Interviewer: A tryptophan set among arginines marks this largely helical site on our target, a PBS lyase from Methanomicrobiales.

The target sequence is: MPTKIQRGDEMPKASPEKERIEYLISLLRVSDIDTRWRAARTLAGLGDIALSPLLSRVYDDDDNVRLLSIWALGRMGDLRAADAVSRCRDDDNHFVKMASEGAVSRLSR

The starting antibody Fv is: VH: EVKLEESGGGLVQPGGSMKLSCVASGFIYVLAEINWVRQSPEKGLEWVAEIFSFGGKSVTYYAESVKGRFTISSDKSKRSVYLQMNNLRAEDTGIYFCSLETFSIQYWGQGTLVTVSS VL: QAVVTQESALTTSPGETVTLTCRSSTGAITKYNYLNWVQEKPDHLFTGLIGGMNFRIPGVPARFSGSLIGDKAALTITGAQTDDEAIYFCALELGITEVFGGGTKLTVL

A model of the two together, with the target as the first chain:
């Protein structure tokens, strides 16, 4: 497992994984819609380790980042996201509001 | 209640073309994934294509077996999804279903039969 | 190409508990995978049962549950009924594609 770019055996996975998550988050705002959608799907599949990063993006300036972050949280199904997603029902963007209502319904079960 | 109804299937010769329609009625959530899935005795259920829309734009994806020959599209004002199938082959024979998924809830149509035969 | 494998047929009796499984050729199915269960009844009537591994779709009887058992996804019917005689498919999401299992024919005698 250890490599020269990977210092220490038990800790390098957390650092590369954090970098991977931050990279995927950065893809949520790029111009290419396919890239944004694939990034959101990947983040939803990462589970626990993507929870806090995604939660921090439901307040992003970019409507589509908020929209895709809410989608990913709802698909992930982690009940810890319920409060934050519920607050997005007050969003100015019509699609974000609709997505938040759907995700809240999914997360309240 | 979301309901899906496919239409447009029938008999077509190899090399021919056909357009399938799927009409959705009832409430549809934003960020719905809409798919075409086909069923045949030889291959069972096989995913064919997906369309997903947000922010006024759409992305589409295709199974390798149909890429370049099939085109999925939508008309939101008609609550419809289409599958344009060109250069049809015998192995495209099957019952074609549209399915819709939103936040882990799935809806399926009743299917439309496509037969590609000489 | 990925292959998703299910038991071809299982037989049970009313009141018994039966478990159907779903395995992927690409490796273990984990909690990070997205997998659905669908029921097919005569005349090609498909009904969604379970979304995202364990989310029982509203309106689906409580005797149906989805879970992970070892490296396989599982659909468990607790207290099978004669009306549960059907073909059951799992569908595994792999990247942007979806792969269906071959289906399990459940007979309830």
């Amino acid at each position: 497992m250890p490599t020269k770019i990977q210092r220490g055996d038990e800790m390098p996975k957390a650092s590369p994984e954090k970098e991977r998550i931050e990279y995927l988050i950065s893809l949520l705002r790029v111009s290419d819609i396919d890239t944004r959608w694939r990034a959101a799907r990947t983040l939803a599949g990462l589970g626990d380790i993507a929870l806090s990063p995604l939660l921090s993006r439901v307040y992003d300036d970019d409507d589509n980042v908020r929209l895709l972050s809410i989608w990913a949280l709802g698909r992930m199904g982690d009940l810890r996201a319920a409060d934050a997603v519920s607050r997005c029902r007050d969003d100015d963007n019509h699609f974000v509001k609709m997505a938040s209502e759907g995700a809240v319904s999914r997360l309240s079960r | 209640e979301v309901k899906l109804e496919e239409s447009g299937g029938g008999l077509v010769q190899p090399g021919g073309s056909m357009k399938l329609s799927c009409v959705a009625s009832g409430f549809i959530y934003v960020l719905a994934e809409i798919n075409w899935v086909r069923q045949s005795p030889e291959k069972g259920l096989e995913w064919v294509a997906e369309i997903f829309s947000f922010g006024g734009k759409s992305v589409t994806y295709y199974a390798e077996s149909v890429k370049g020959r099939f085109t999925i599209s939508s008309d939101k004002s008609k609550r419809s999804v289409y599958l344009q199938m060109n250069n049809l082959r015998a192995e495209d024979t099957g019952i074609y279903f549209c399915s819709l998924e939103t936040f882990s809830i799935q809806y399926w149509g009743q299917g439309t039969l496509v037969t590609v035969s000489s | 190409q990925a292959v998703v494998t299910q038991e071809s047929a299982l037989t049970t009796s009313p009141g018994e508990t039966v478990t159907l499984t779903c395995r992927s050729s690409t490796g273990a199915i984990t909690k990070y995978n997205y997998l659905n269960w669908v029921q097919e009844k005569p005349d090609h009537l498909f009904t969604g049962l379970i979304g995202g591994m364990n989310f029982r779709i509203p309106g689906v009887p409580a005797r149906f549950s989805g879970s992970l058992i070892g490296d396989k996804a599982a659909l468990t019917i607790t207290g099978a009924q004669t009306d549960d005689e059907a073909i059951y498919f799992c569908a595994l999401e792999l990247g942007i594609t979806e792969v269906f299992g071959g289906g399990t024919k459940l007979t309830v005698l």

How should we read the comparisons?

Designer: Every structure and every shift in binding here comes from computation, with nothing measured. HC and LC mark the antibody's heavy and light chains, each numbered sequentially, and residues without a chain label belong to the target. Each variant is compared with the baseline, the best design so far.

Interviewer: What does HC p.Phe103Trp do?

Designer: Predicted binding is essentially unchanged, so the baseline stays. In CDR-H3, the phenylalanine rests against Gly102 and Ala103. Tryptophan also reaches Ile70, Trp71, Gly74 and Ala99, but the wider footprint brings no evident benefit.

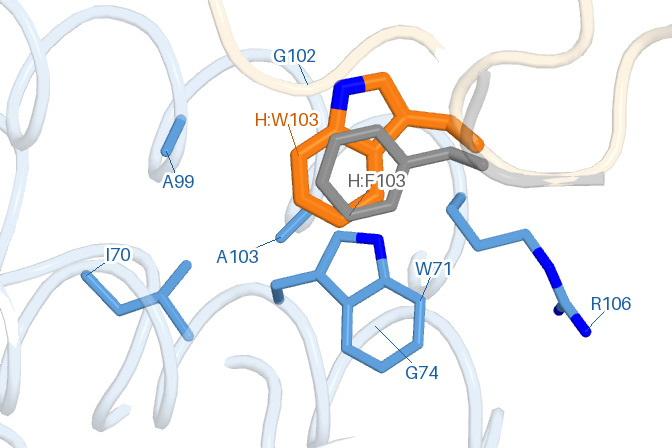
HC p.Phe103Trp is shown near Trp71, Gly102 and Ala103, with the old side chain gray, the new one orange and target residues blue. The close-ups each come from a single predicted structure, whose polar contacts are dashed; the discussion ignores those that don't recur across predictions.

Interviewer: And HC p.Phe54Asn/HC p.Phe103Trp/LC p.Phe55Ile?

Designer: That variant is predicted to bind far worse, and cannot be reliably placed on the target. HC Phe54 normally covers Ile33, Asn64, Leu67 and Leu68, while LC Phe55 lies against Arg106 and Arg109. Since the tryptophan is tolerated alone, losing one or both rings is the likelier cause.

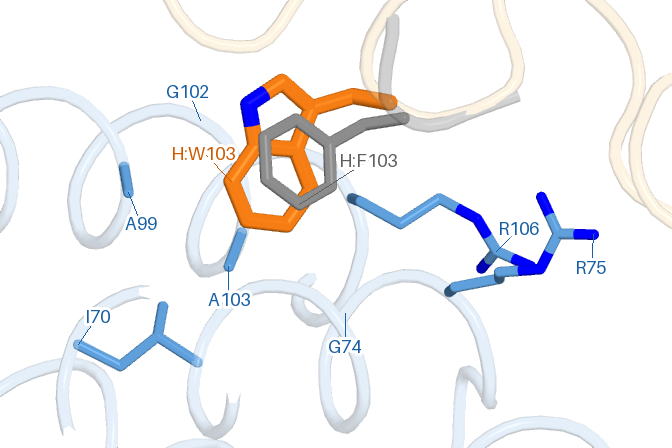
HC p.Phe103Trp is overlaid on the baseline pose near Ile70, Gly102 and Ala103.

Interviewer: What about HC p.Phe103Glu?

Designer: The modelled interface deteriorates sharply, leaving no dependable binding orientation. A carboxylate probably pays heavily for shedding water beside Gly102 and Ala103, where an uncharged ring sits comfortably.

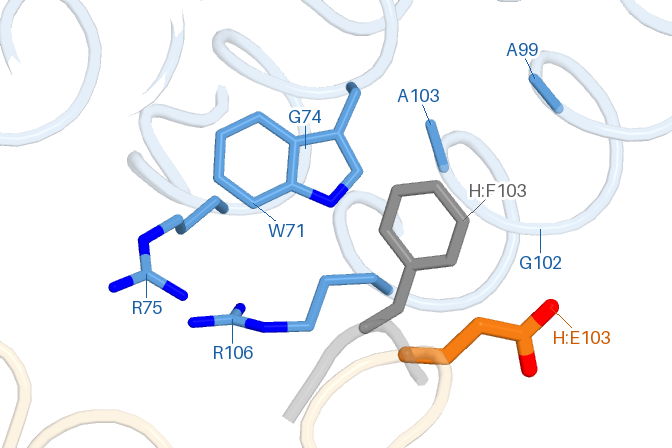
HC p.Phe103Glu is overlaid on the baseline pose beside Trp71, Gly102 and Ala103.

Interviewer: How does HC p.Gly55Ile fare?

Designer: It is predicted to strengthen binding and becomes the baseline. This CDR-H2 glycine only grazes Asn64, whereas isoleucine settles against Leu67 and Phe95, plausibly covering exposed hydrophobic surface. Elsewhere, HC Phe27 gains contact with Met98, and HC Tyr29 with Glu101.

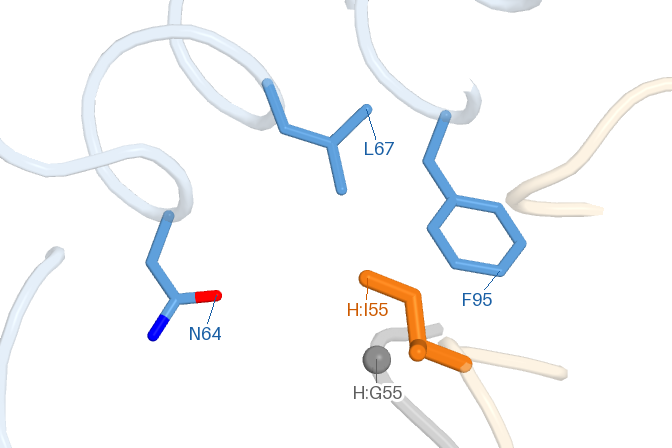
HC p.Gly55Ile appears with Asn64, Leu67 and Phe95.

Interviewer: What happens with HC p.Glu33Gln?

Designer: The modelled interaction holds about steady, and the replacement is not kept. The CDR-H1 glutamate forms a salt bridge with Arg75, while glutamine merely brushes Arg41, Trp71 and Arg75. That charge appears dispensable.

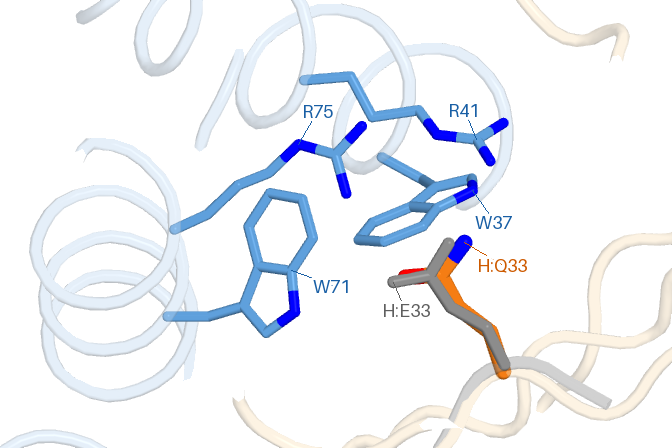
HC p.Glu33Gln is drawn among Trp37, Arg41, Trp71 and Arg75.

Interviewer: And HC p.Ser104Asp/LC p.Asn54Gln/LC p.Ile96Asp?

Designer: Together they are predicted to diminish binding greatly. HC Asp104 trades a hydrogen bond to Arg106 for a salt bridge, and LC Asp96 trades packing against Arg38 for another. LC Gln54 loses a faint touch on Arg109. HC Tyr61 gains contact with Arg38, while HC Tyr29 leaves Glu101. Burying the new charges may cost more than the bridges repay, but no single replacement can be blamed.

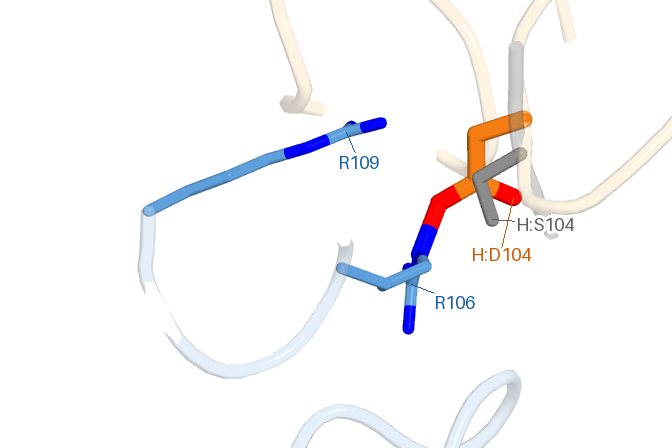
HC p.Ser104Asp is shown beside Arg106 and Arg109.

Interviewer: What follows from HC p.Phe52Gly?

Designer: The modelled interaction gets much weaker. This CDR-H2 ring lies against Trp37, and glycine makes no lasting contact. The HC Phe27 and HC Tyr29 contacts also disappear. Losing the ring probably both uncovers the target's tryptophan and loosens the loop.

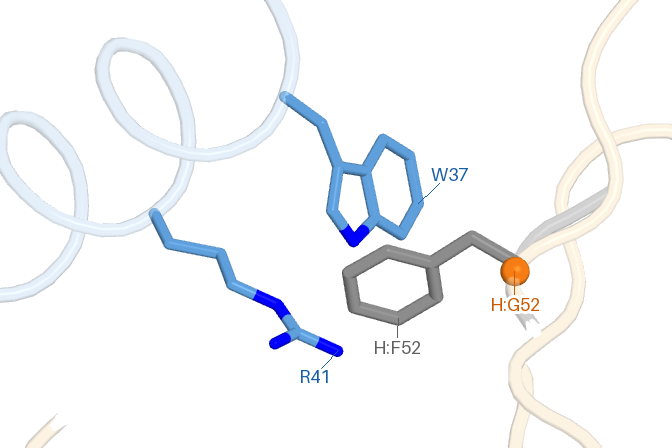
HC p.Phe52Gly appears with Trp37 and Arg41.

Interviewer: How about HC p.Leu31Phe/HC p.Phe103Met/LC p.Tyr32Ser?

Designer: This variant is predicted to bind worse. HC Phe31 adds Leu68 to the leucine's contacts with Leu67 and Trp71, and HC Met103 exchanges Ala99 for Gly74. LC Ser32 only skims Gly45, where tyrosine covers Gly45, Leu46 and Gly47. HC Phe27 and HC Tyr29 again disengage. Lost packing may outweigh the gains, though the contributions cannot be separated.

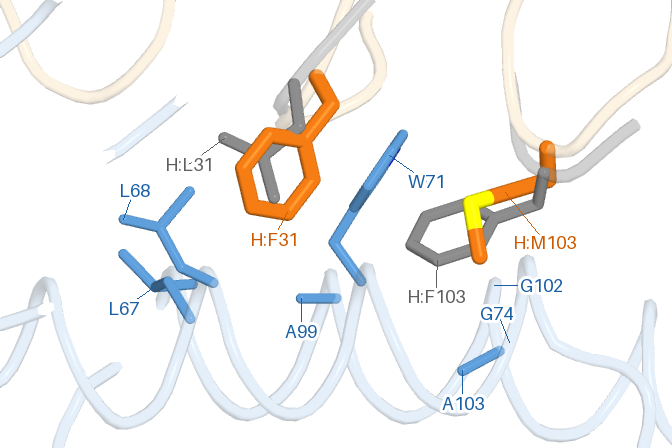
HC p.Leu31Phe/HC p.Phe103Met is shown with Leu67, Leu68, Trp71 and Gly102.

Interviewer: And HC p.Glu50Leu/HC p.Phe54Ser/LC p.Tyr34Asp?

Designer: They are predicted to weaken binding severely, with no trustworthy arrangement of the complex. In the baseline, HC Glu50 lightly touches Arg41, HC Phe54 covers Leu67 and Leu68, and LC Tyr34 leans on Arg75. Swapping both rings for small polar groups may remove too much packing.

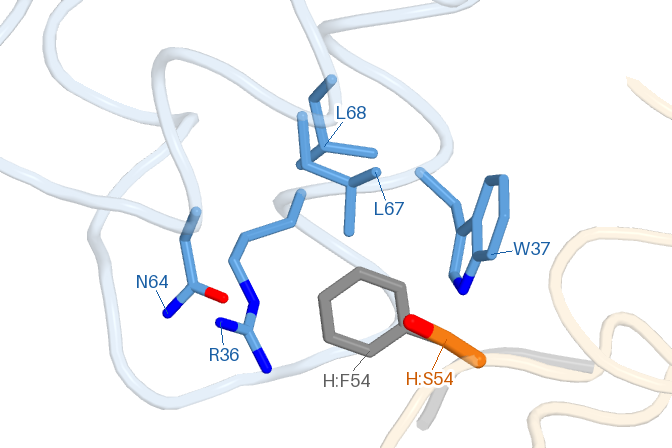
HC p.Phe54Ser is overlaid on the baseline pose near Asn64, Leu67 and Leu68.

Interviewer: What does HC p.Ile28Thr/HC p.Phe54Trp/HC p.Lys57Tyr do?

Designer: Predicted binding stays about level, so the baseline stands. HC Thr28 sits more closely against Met98. HC Trp54 keeps Leu68, loses Leu67 and adds Ile33, Trp37 and Asn64, while HC Tyr57 keeps Ile33 and adds Asn64. HC Phe52 gains Trp71, but HC Phe27 and HC Tyr29 lose their contacts, so the changes may cancel.

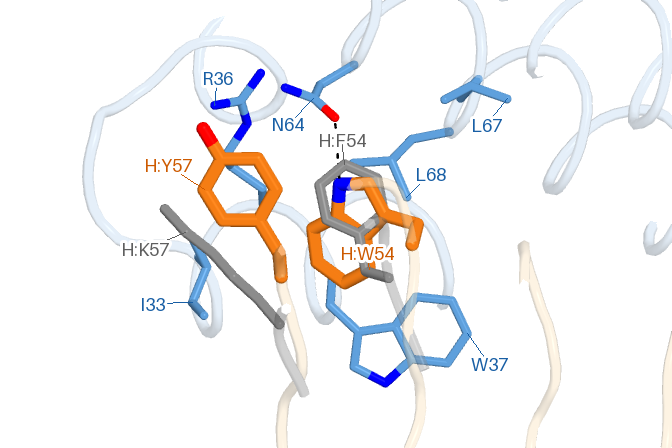
HC p.Phe54Trp/HC p.Lys57Tyr is drawn with Ile33, Trp37, Asn64 and Leu68.

Interviewer: What about HC p.Ser53Asn/HC p.Ile55Gly/LC p.Asn33Asp?

Designer: The modelled interface deteriorates badly, and the antibody's placement becomes uncertain. Glycine removes the side chain covering Leu67 and Phe95. Yet the starting design docks with that glycine, so the other replacements probably contribute, perhaps through loop shape, since neither HC Ser53 nor LC Asn33 consistently touches the target.

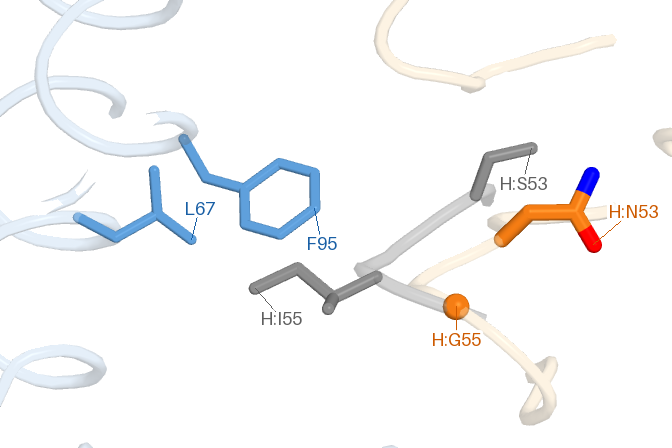
HC p.Ser53Asn/HC p.Ile55Gly is overlaid on the baseline pose near Leu67 and Phe95.

Interviewer: And HC p.Phe54Pro/LC p.Tyr34Gly/LC p.Gly95Phe?

Designer: That combination is predicted to bind far worse, and its contacts cannot be read reliably. It strips the rings from Leu67, Leu68 and Arg75, and adds bulk where LC Gly95 just reaches Arg41. Lost packing, crowding and backbone distortion are all plausible.

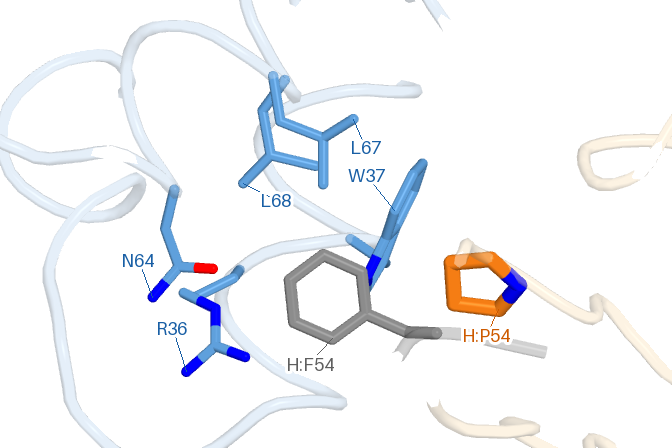
HC p.Phe54Pro appears with Asn64, Leu67 and Leu68.

Interviewer: How does LC p.Gly52Lys fare?

Designer: The modelled interaction becomes far weaker. The CDR-L2 glycine hardly meets Arg106, whereas lysine presses against Arg75 and Met76. A long, positive side chain among arginines probably brings repulsion and crowding.

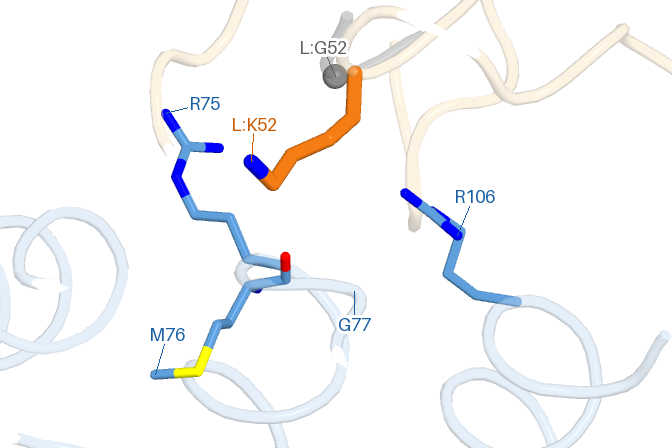
LC p.Gly52Lys is shown among Arg75, Met76 and Arg106.

Interviewer: What happens with HC p.Lys57Glu?

Designer: It is predicted to boost binding and joins HC Ile55 in the baseline. Glutamate preserves this CDR-H2 position's contact with Ile33 and adds a salt bridge to Arg36. Matching that arginine's charge seems to outweigh HC Phe27 leaving Met98 and HC Val30 leaving Phe95.

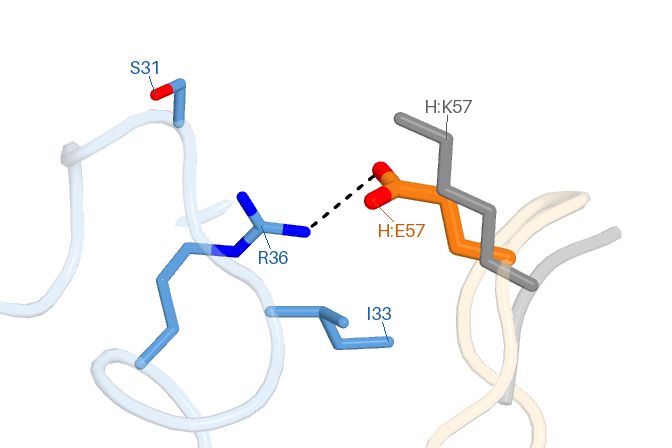
HC p.Lys57Glu is drawn with Ser31, Ile33 and Arg36.

Interviewer: And LC p.Ile96Glu?

Designer: Predicted binding barely moves, so isoleucine stays in CDR-L3. Glutamate retains the packing against Arg38 and adds a salt bridge, while HC Val30 regains Phe95. The attraction may only just repay the cost of pulling the carboxylate from water.

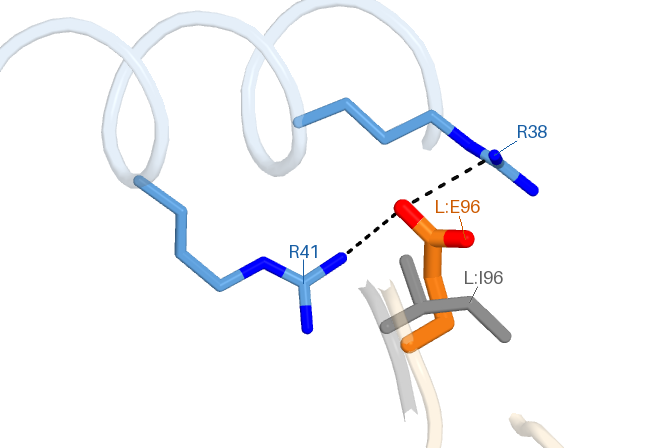
LC p.Ile96Glu appears beside Arg38 and Arg41.

Interviewer: What about LC p.Tyr34Asp alone?

Designer: It is predicted to weaken binding. Aspartate still touches Arg75 and forms a salt bridge with it, HC Phe103 gains Gly74, and LC Tyr32 hydrogen-bonds to Asp48. Those gains don't explain the decline, though a broad ring in CDR-L1 may suit the flat end of arginine better than a short acid does.

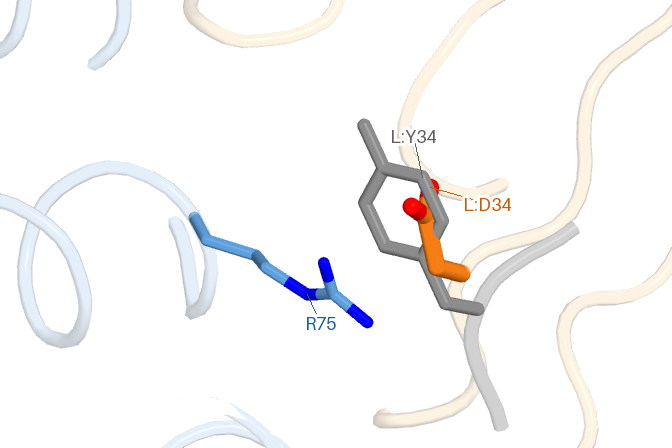
LC p.Tyr34Asp is shown with Arg75.

Interviewer: How does HC p.Glu33Gln/HC p.Phe54Tyr/LC p.Tyr32Asn fare?

Designer: The modelled interface improves, and all three enter the baseline. HC Gln33 stays against Trp37, with a hydrogen bond to Arg75 replacing the salt bridge. HC Tyr54 still covers Ile33, Leu67 and Leu68, and now hydrogen-bonds to Arg36 and Asn64. LC Asn32 largely withdraws from Gly45, Leu46 and Gly47, while HC Val30 regains Phe95. The added hydroxyl is an appealing explanation, but no variant isolates it.

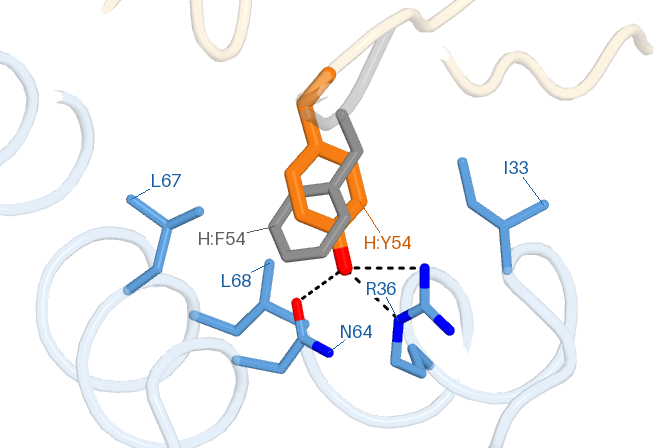
HC p.Phe54Tyr is drawn among Ile33, Arg36, Asn64, Leu67 and Leu68.

Interviewer: And HC p.Ile28Phe?

Designer: The variant is predicted to bind about equally well and is not kept. Either side chain only grazes Met98, so extra bulk seems to have little to grip. HC Phe103 picks up Gly74 without apparent benefit.

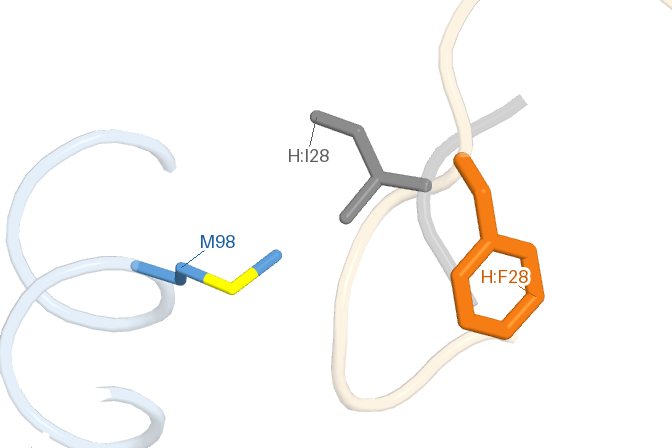
HC p.Ile28Phe appears beside Met98.

Interviewer: Which design comes out best overall?

Designer: The one carrying HC p.Glu33Gln/HC p.Phe54Tyr/HC p.Gly55Ile/HC p.Lys57Glu/LC p.Tyr32Asn. It is predicted to bind far better than the start, and its interface is modelled with confidence.

Its sequence is: VH: EVKLEESGGGLVQPGGSMKLSCVASGFIYVLAQINWVRQSPEKGLEWVAEIFSYIGESVTYYAESVKGRFTISSDKSKRSVYLQMNNLRAEDTGIYFCSLETFSIQYWGQGTLVTVSS VL: QAVVTQESALTTSPGETVTLTCRSSTGAITKNNYLNWVQEKPDHLFTGLIGGMNFRIPGVPARFSGSLIGDKAALTITGAQTDDEAIYFCALELGITEVFGGGTKLTVL

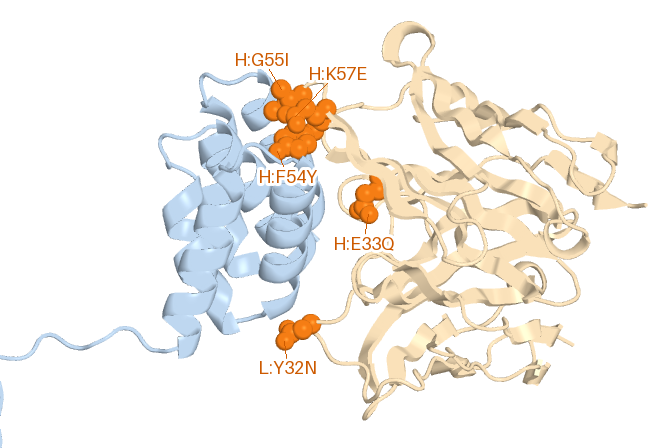
The whole final complex shows the target in pale blue and the antibody in pale orange, with side chains that differ from the start as orange spheres.

Interviewer: So what does this target want from a binder?

Designer: The predictions favor a hydrophobic core built on CDR-H2: an aromatic ring at HC 52 against Trp37, another at HC 54 over Leu67 and Leu68, and isoleucine at HC 55 reaching Leu67 and Phe95. HC 103 suits phenylalanine or tryptophan against Gly102 and Ala103.

Around that core, they favor selectively placed polar groups, most clearly glutamate at HC 57 facing Arg36. HC 33 accepts glutamate or glutamine. The best model also pairs HC Glu50 with Arg41, LC Glu93 with Arg41 and Arg75, and LC Lys31 with Asp48, though none is tested alone.

They argue against stripping the core rings, putting an acid at HC 103 or placing lysine at LC 52. Nor does every arginine call for another acid: Arg75 is predicted to prefer tyrosine at LC 34, and Arg38 does about as well with isoleucine at LC 96 as with glutamate.